Nanobody substitutions against ferrous iron transport protein A

The target is ferrous iron transport protein A from Gammaproteobacteria: MPAAVSLNQLPKGAWAVVRRLAGGSELASRLAGLGLVVGARLVVLQNAGHGPMLVNVRDTRIALGRGEATKVLVEEAAP

The starting nanobody, numbered sequentially along its chain, is: EVQLVESGGGLVQTGGSLRLSCTASGSLLDLRNMGWYRQVPGTQYELVAGIINRVELLYEDSVKGRFTISRDNAKNTLYLQMNSLKPEDTGMYYCAGESRKENRVSWGQGTQVTVSS

All structures and outcomes here come from computation rather than measurement.

Do L to F at position 58 (CDR2) and V to L at position 105 (CDR3) raise binding? They don't; they are predicted to lower it. Neither the starting nanobody nor this mutant can be placed reliably on the target, so no contacts explain the drop.

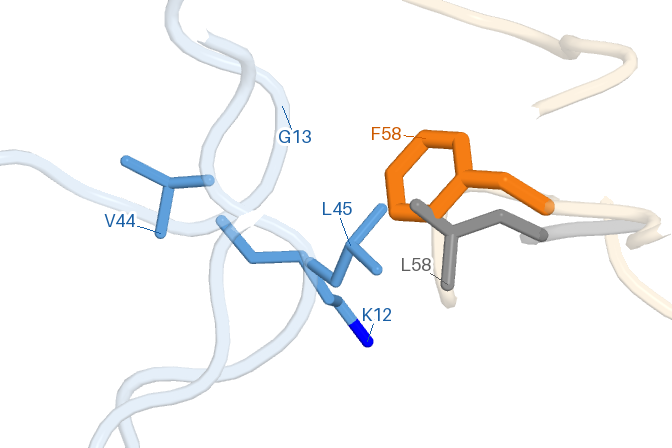
L to F at position 58, with the old side chain gray, the new one orange, and target K12, G13, V44 and L45 blue. Here and below, any dashes link polar atoms that lie close in one sampled model; the text follows the consensus of the predictions, so the two can differ.

Does K to R at position 101 (CDR3) weaken or strengthen the binder's grip? Neither; the predicted grip is essentially unchanged. The positive charge is preserved, the binding mode remains uncertain, and the starting design stays.

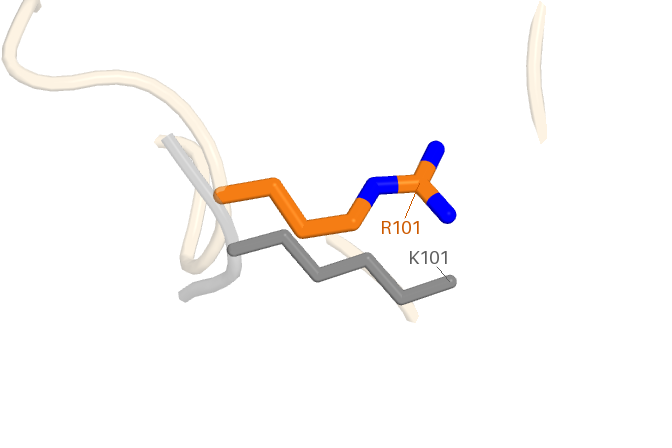
K to R at position 101, with no target residue near enough to draw.

Is binding affected by R to W at position 32, A to I at 96, G to W at 97 and R to D at 104? It seems so: predicted binding weakens. These substitutions add bulk and remove positive charge in CDR1 and CDR3, but without a dependable model of the complex, the cause is unclear.

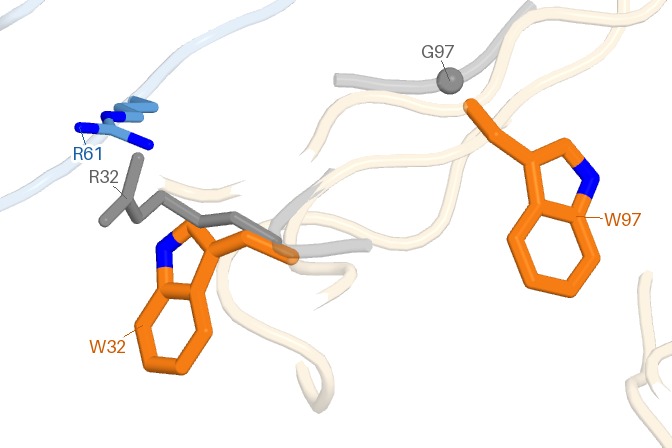
R to W at position 32 and G to W at 97 with target R61, the old binder overlaid on the new pose.

Would N to D at position 103 and V to I at 105 hurt how the binder sticks? No, they are predicted to help, and both are carried forward. A defined interface now appears: binder D103 lies against target R41, forming a salt bridge and a backbone hydrogen bond, while binder I105 rests on target W15 and R41. An acid suits arginine and a hydrophobic side chain suits tryptophan, though either substitution could account for the gain.

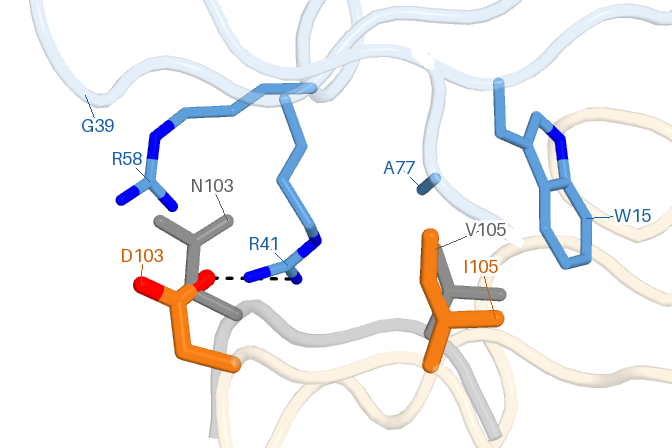
N to D at position 103 and V to I at 105, with target W15, R41 and A77.

Do R to Y at position 32 and Y to W at 59 make the binder less effective? No; it is predicted to be about equally effective, and neither is kept. Binder Y32 still leans on target R58, shedding a like-charge pairing but also the salt bridge to target D59. Binder R100 picks up a bridge to that aspartate, so the changes may cancel. Binder position 59 keeps its backbone hydrogen bond to target K12.

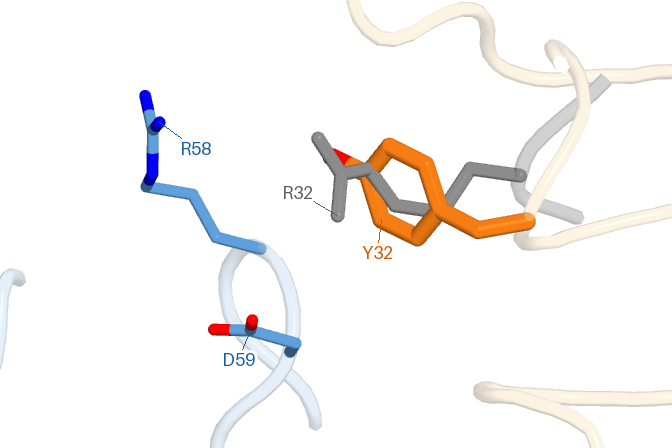
R to Y at position 32, with target R58 and D59.

Does binding rise with L to N at position 58 and R to K at 104? It doesn't; predicted binding falls below that of the best design so far. Binder L58 lay against target K12 and L45, whereas R104 only grazed target R41. Losing the leucine's hydrophobic contact is a plausible cause, but the mutant has no reliable placement to check this against.

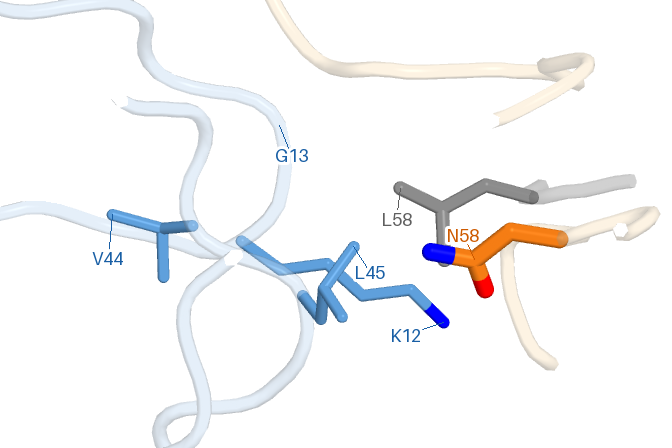
L to N at position 58, with target K12, G13, V44 and L45.

Do I to F at position 52, S to D at 99, D back to N at 103 and R to P at 104 loosen or tighten the grip? They tighten it in the prediction, and all four are kept. In CDR2, F52 retains isoleucine's contacts with target V43 and L45 and trades N56 for W15, a patch that should suit an aromatic ring. Binder N103 gives up the salt bridge to target R41 but keeps the backbone hydrogen bond, P104 only brushes R41, and D99 makes no lasting contact. Elsewhere, binder R32 bonds to the backbone of target R58, and binder R100 pairs with target D59. No single substitution can be credited.

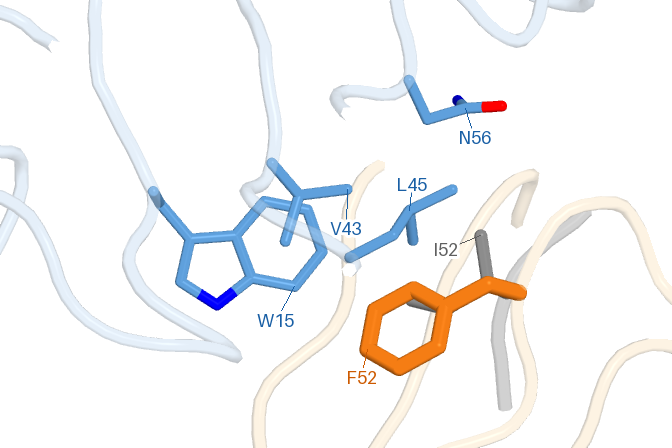
I to F at position 52, with target W15, V43, L45 and N56.

Does E to D at position 98 affect binding? It seems to: modelled binding weakens. Both acids sit against target W15 and R41, but only glutamate forms a salt bridge with R41. Aspartate, one carbon shorter, probably cannot reach far enough from this CDR3 position.

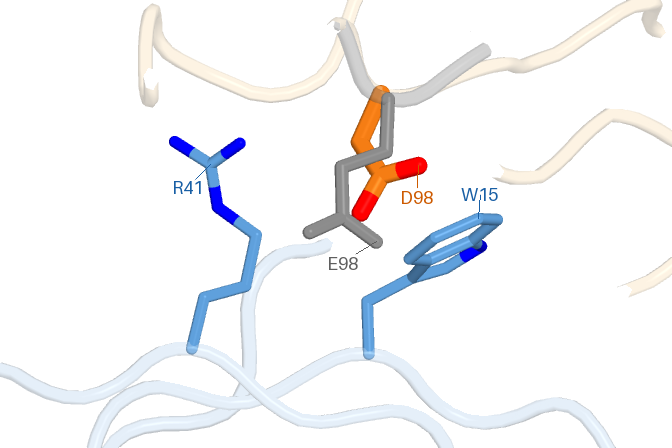
E to D at position 98, with target W15 and R41.

Would Y to G at position 59 hurt binding? No, it is expected to help, and it joins the best design so far. The backbone hydrogen bond to target K12 survives without the ring. Binder Y45, V55 and L57 gain contacts with target E76, R61 and K12, respectively. Meanwhile, binder R32 loses its hydrogen bond to target R58, binder E56 its salt bridge to R61, and binder L58 its packing against K12. Glycine's flexibility may let CDR2 settle differently.

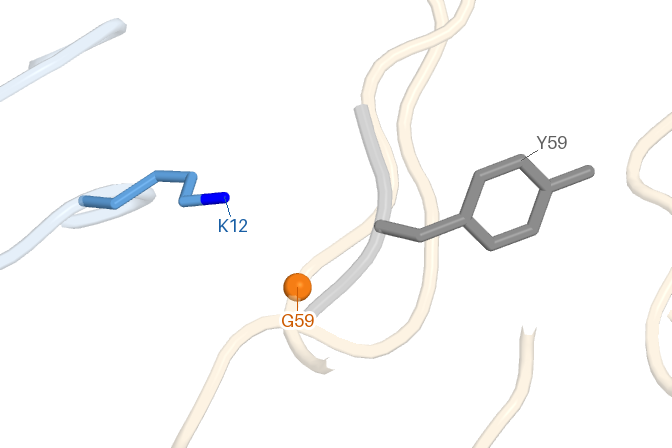
Y to G at position 59, with target K12.

Do L to I at position 57 and I back to V at 105 render the binder less effective? No, it is predicted to be more effective, and both are carried forward. Each touches less of the target: I57 keeps K12 but leaves L45, and V105 keeps W15 but leaves R41 and A77. The benefit may be indirect, since binder N53 now meets target N56 and makes a backbone hydrogen bond to R61, while binder R32 regains its bond to target R58 and moves away from the like charge of R41. Binder G59 loses its bond to target K12, and binder E98 comes off R41.

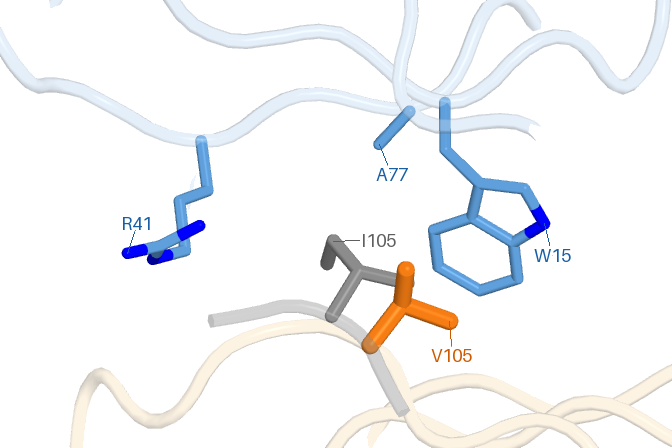
I to V at position 105, with target W15, R41 and A77.

Do E to D at position 98 and P to V at 104 raise binding? They don't; they lower computed binding. Binder D98 stays on target W15, but V104 only skims target R41, where proline sat snugly. Binder E102 loses its backbone hydrogen bond to R41, and binder F52 and A96 leave W15. New contacts elsewhere with target K12 and R41 apparently fail to compensate.

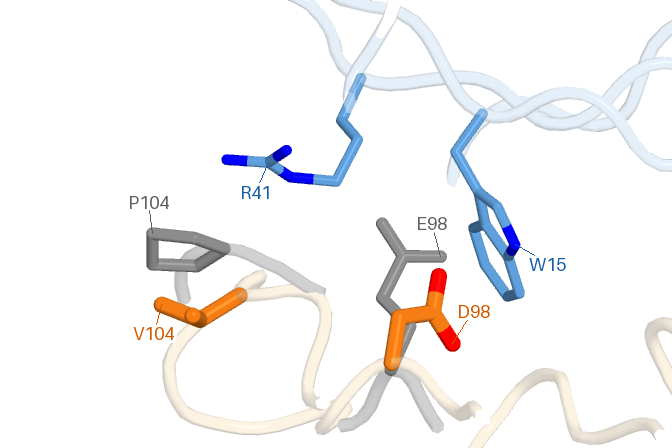
E to D at position 98 and P to V at 104, with target W15 and R41.

Is the grip weaker or stronger with N to S at position 53, G to D at 59, N to S at 103 and V to S at 105? It is predicted to be far weaker, and the binder no longer has a clear placement. Binder N53 had hydrogen bonds with target N56, D59 and R61, and V105 lay on target W15, while the other two hardly reached the target. Small, polar serines at 53 and 105 are therefore the likelier culprits, though neither is tested alone.

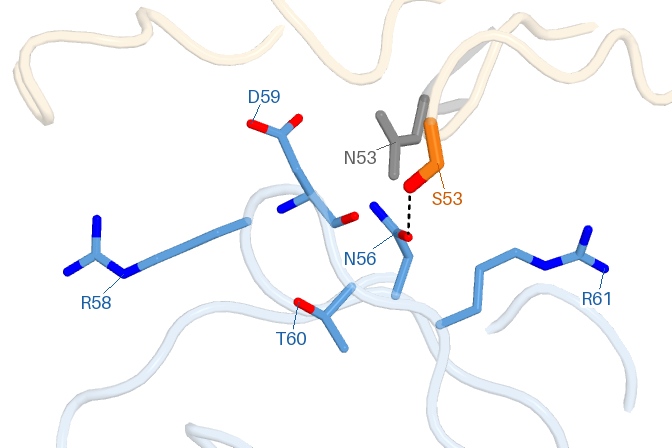
N to S at position 53, with target N56, D59 and R61.

Does P to V at position 104 affect binding on its own? It seems to: predicted binding weakens sharply. Close contact with target R41 is again lost, along with binder E102's backbone hydrogen bond, although binder N103 gains one. Binder N53 and A96 lose packing against target N56 and W15, and binder R32 nears the like charge of target R58. Proline's rigid ring may hold CDR3 in a shape that fits R41. The contacts don't clearly explain why the loss is milder when D98 is also present.

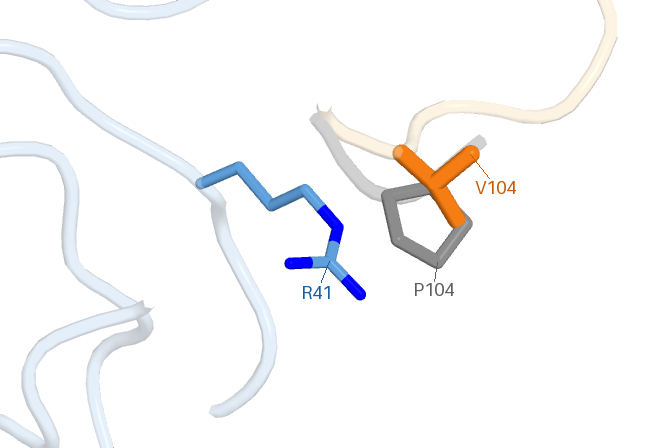
P to V at position 104, with target R41.

Would R to W at position 100 and N to D at 103 hurt how the binder sticks? Yes, they are predicted to hurt. Binder W100 presses on target D59, which arginine scarcely touched, and binder I57 gains contact with target L45. Binder D103, like the asparagine it replaces, only grazes target R41, forming no salt bridge this time. Covering an acid with a bulky, uncharged ring may be costly, but the two effects cannot be separated.

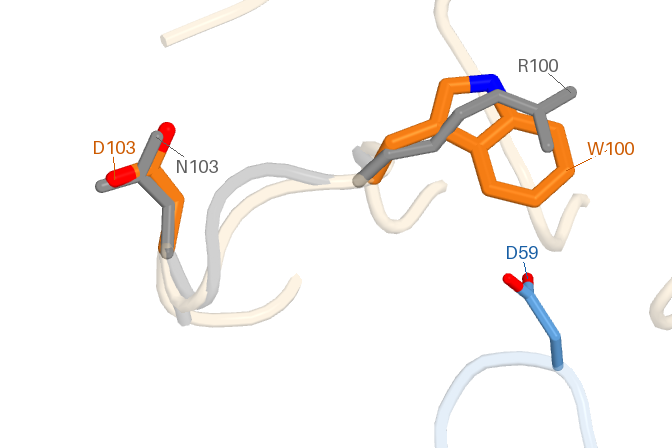
R to W at position 100 and N to D at 103, with target D59.

Do E to D at position 98 and V to I at 105 make the binder less effective? Yes, by prediction they do. Both positions stay on target W15, and I105 also reaches R41, but binder F52 and A96 leave W15 and binder E102 loses its backbone bond to R41. Isoleucine was part of an earlier gain, so its value may depend on the surrounding loop.

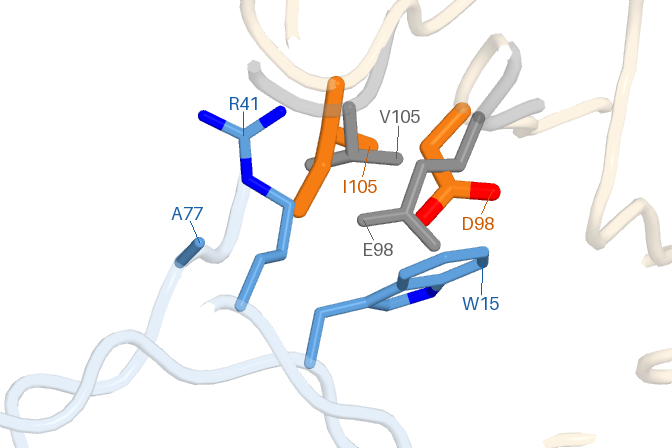
V to I at position 105 and E to D at 98, with target W15, R41 and A77.

Does E to D at position 98 alone raise binding in the best design so far? It doesn't; predicted binding is about flat, and glutamate stays. Binder D98 remains on target W15, although binder F52 and A96 lose touch with it. E98 now has no salt bridge to target R41 to give up, which may be why shortening it matters less than before.

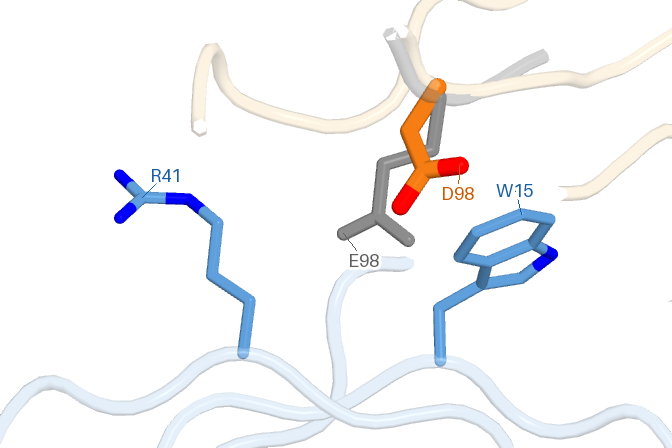
E to D at position 98, with target W15 and R41.

The best design overall carries I to F at position 52, L to I at 57, Y to G at 59, S to D at 99 and R to P at 104. It has a confidently modelled interface and is predicted to bind far better than the start.

Its sequence is: EVQLVESGGGLVQTGGSLRLSCTASGSLLDLRNMGWYRQVPGTQYELVAGIFNRVEILGEDSVKGRFTISRDNAKNTLYLQMNSLKPEDTGMYYCAGEDRKENPVSWGQGTQVTVSS

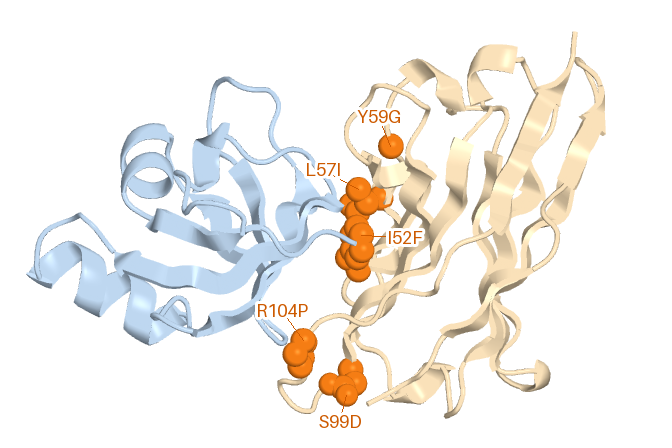
The final complex, with the target pale blue, the binder pale orange and side chains that differ from the start as orange spheres.

What does this target want from a binder? The predictions favor an aromatic and hydrophobic cradle for target W15, including binder Y37, F52, A96, V105 and W107, with F52 also covering target V43 and L45. In CDR2, they favor aliphatic residues at 57 and 58 beside target K12, followed by glycine at 59. The target's polar stretch from N56 to R61 is met by binder N53's hydrogen bonds and by opposite charges: binder R32 for target D59, and binder E102 for target R58. Target R41 is best served by proline at 104 and a backbone hydrogen bond from E102.

The predictions argue against valine at 104 and against shortening E98 where it forms a salt bridge. Less certainly, because these come in combinations, they disfavor serine at 53 and 105, replacing L58, and tryptophan at 100.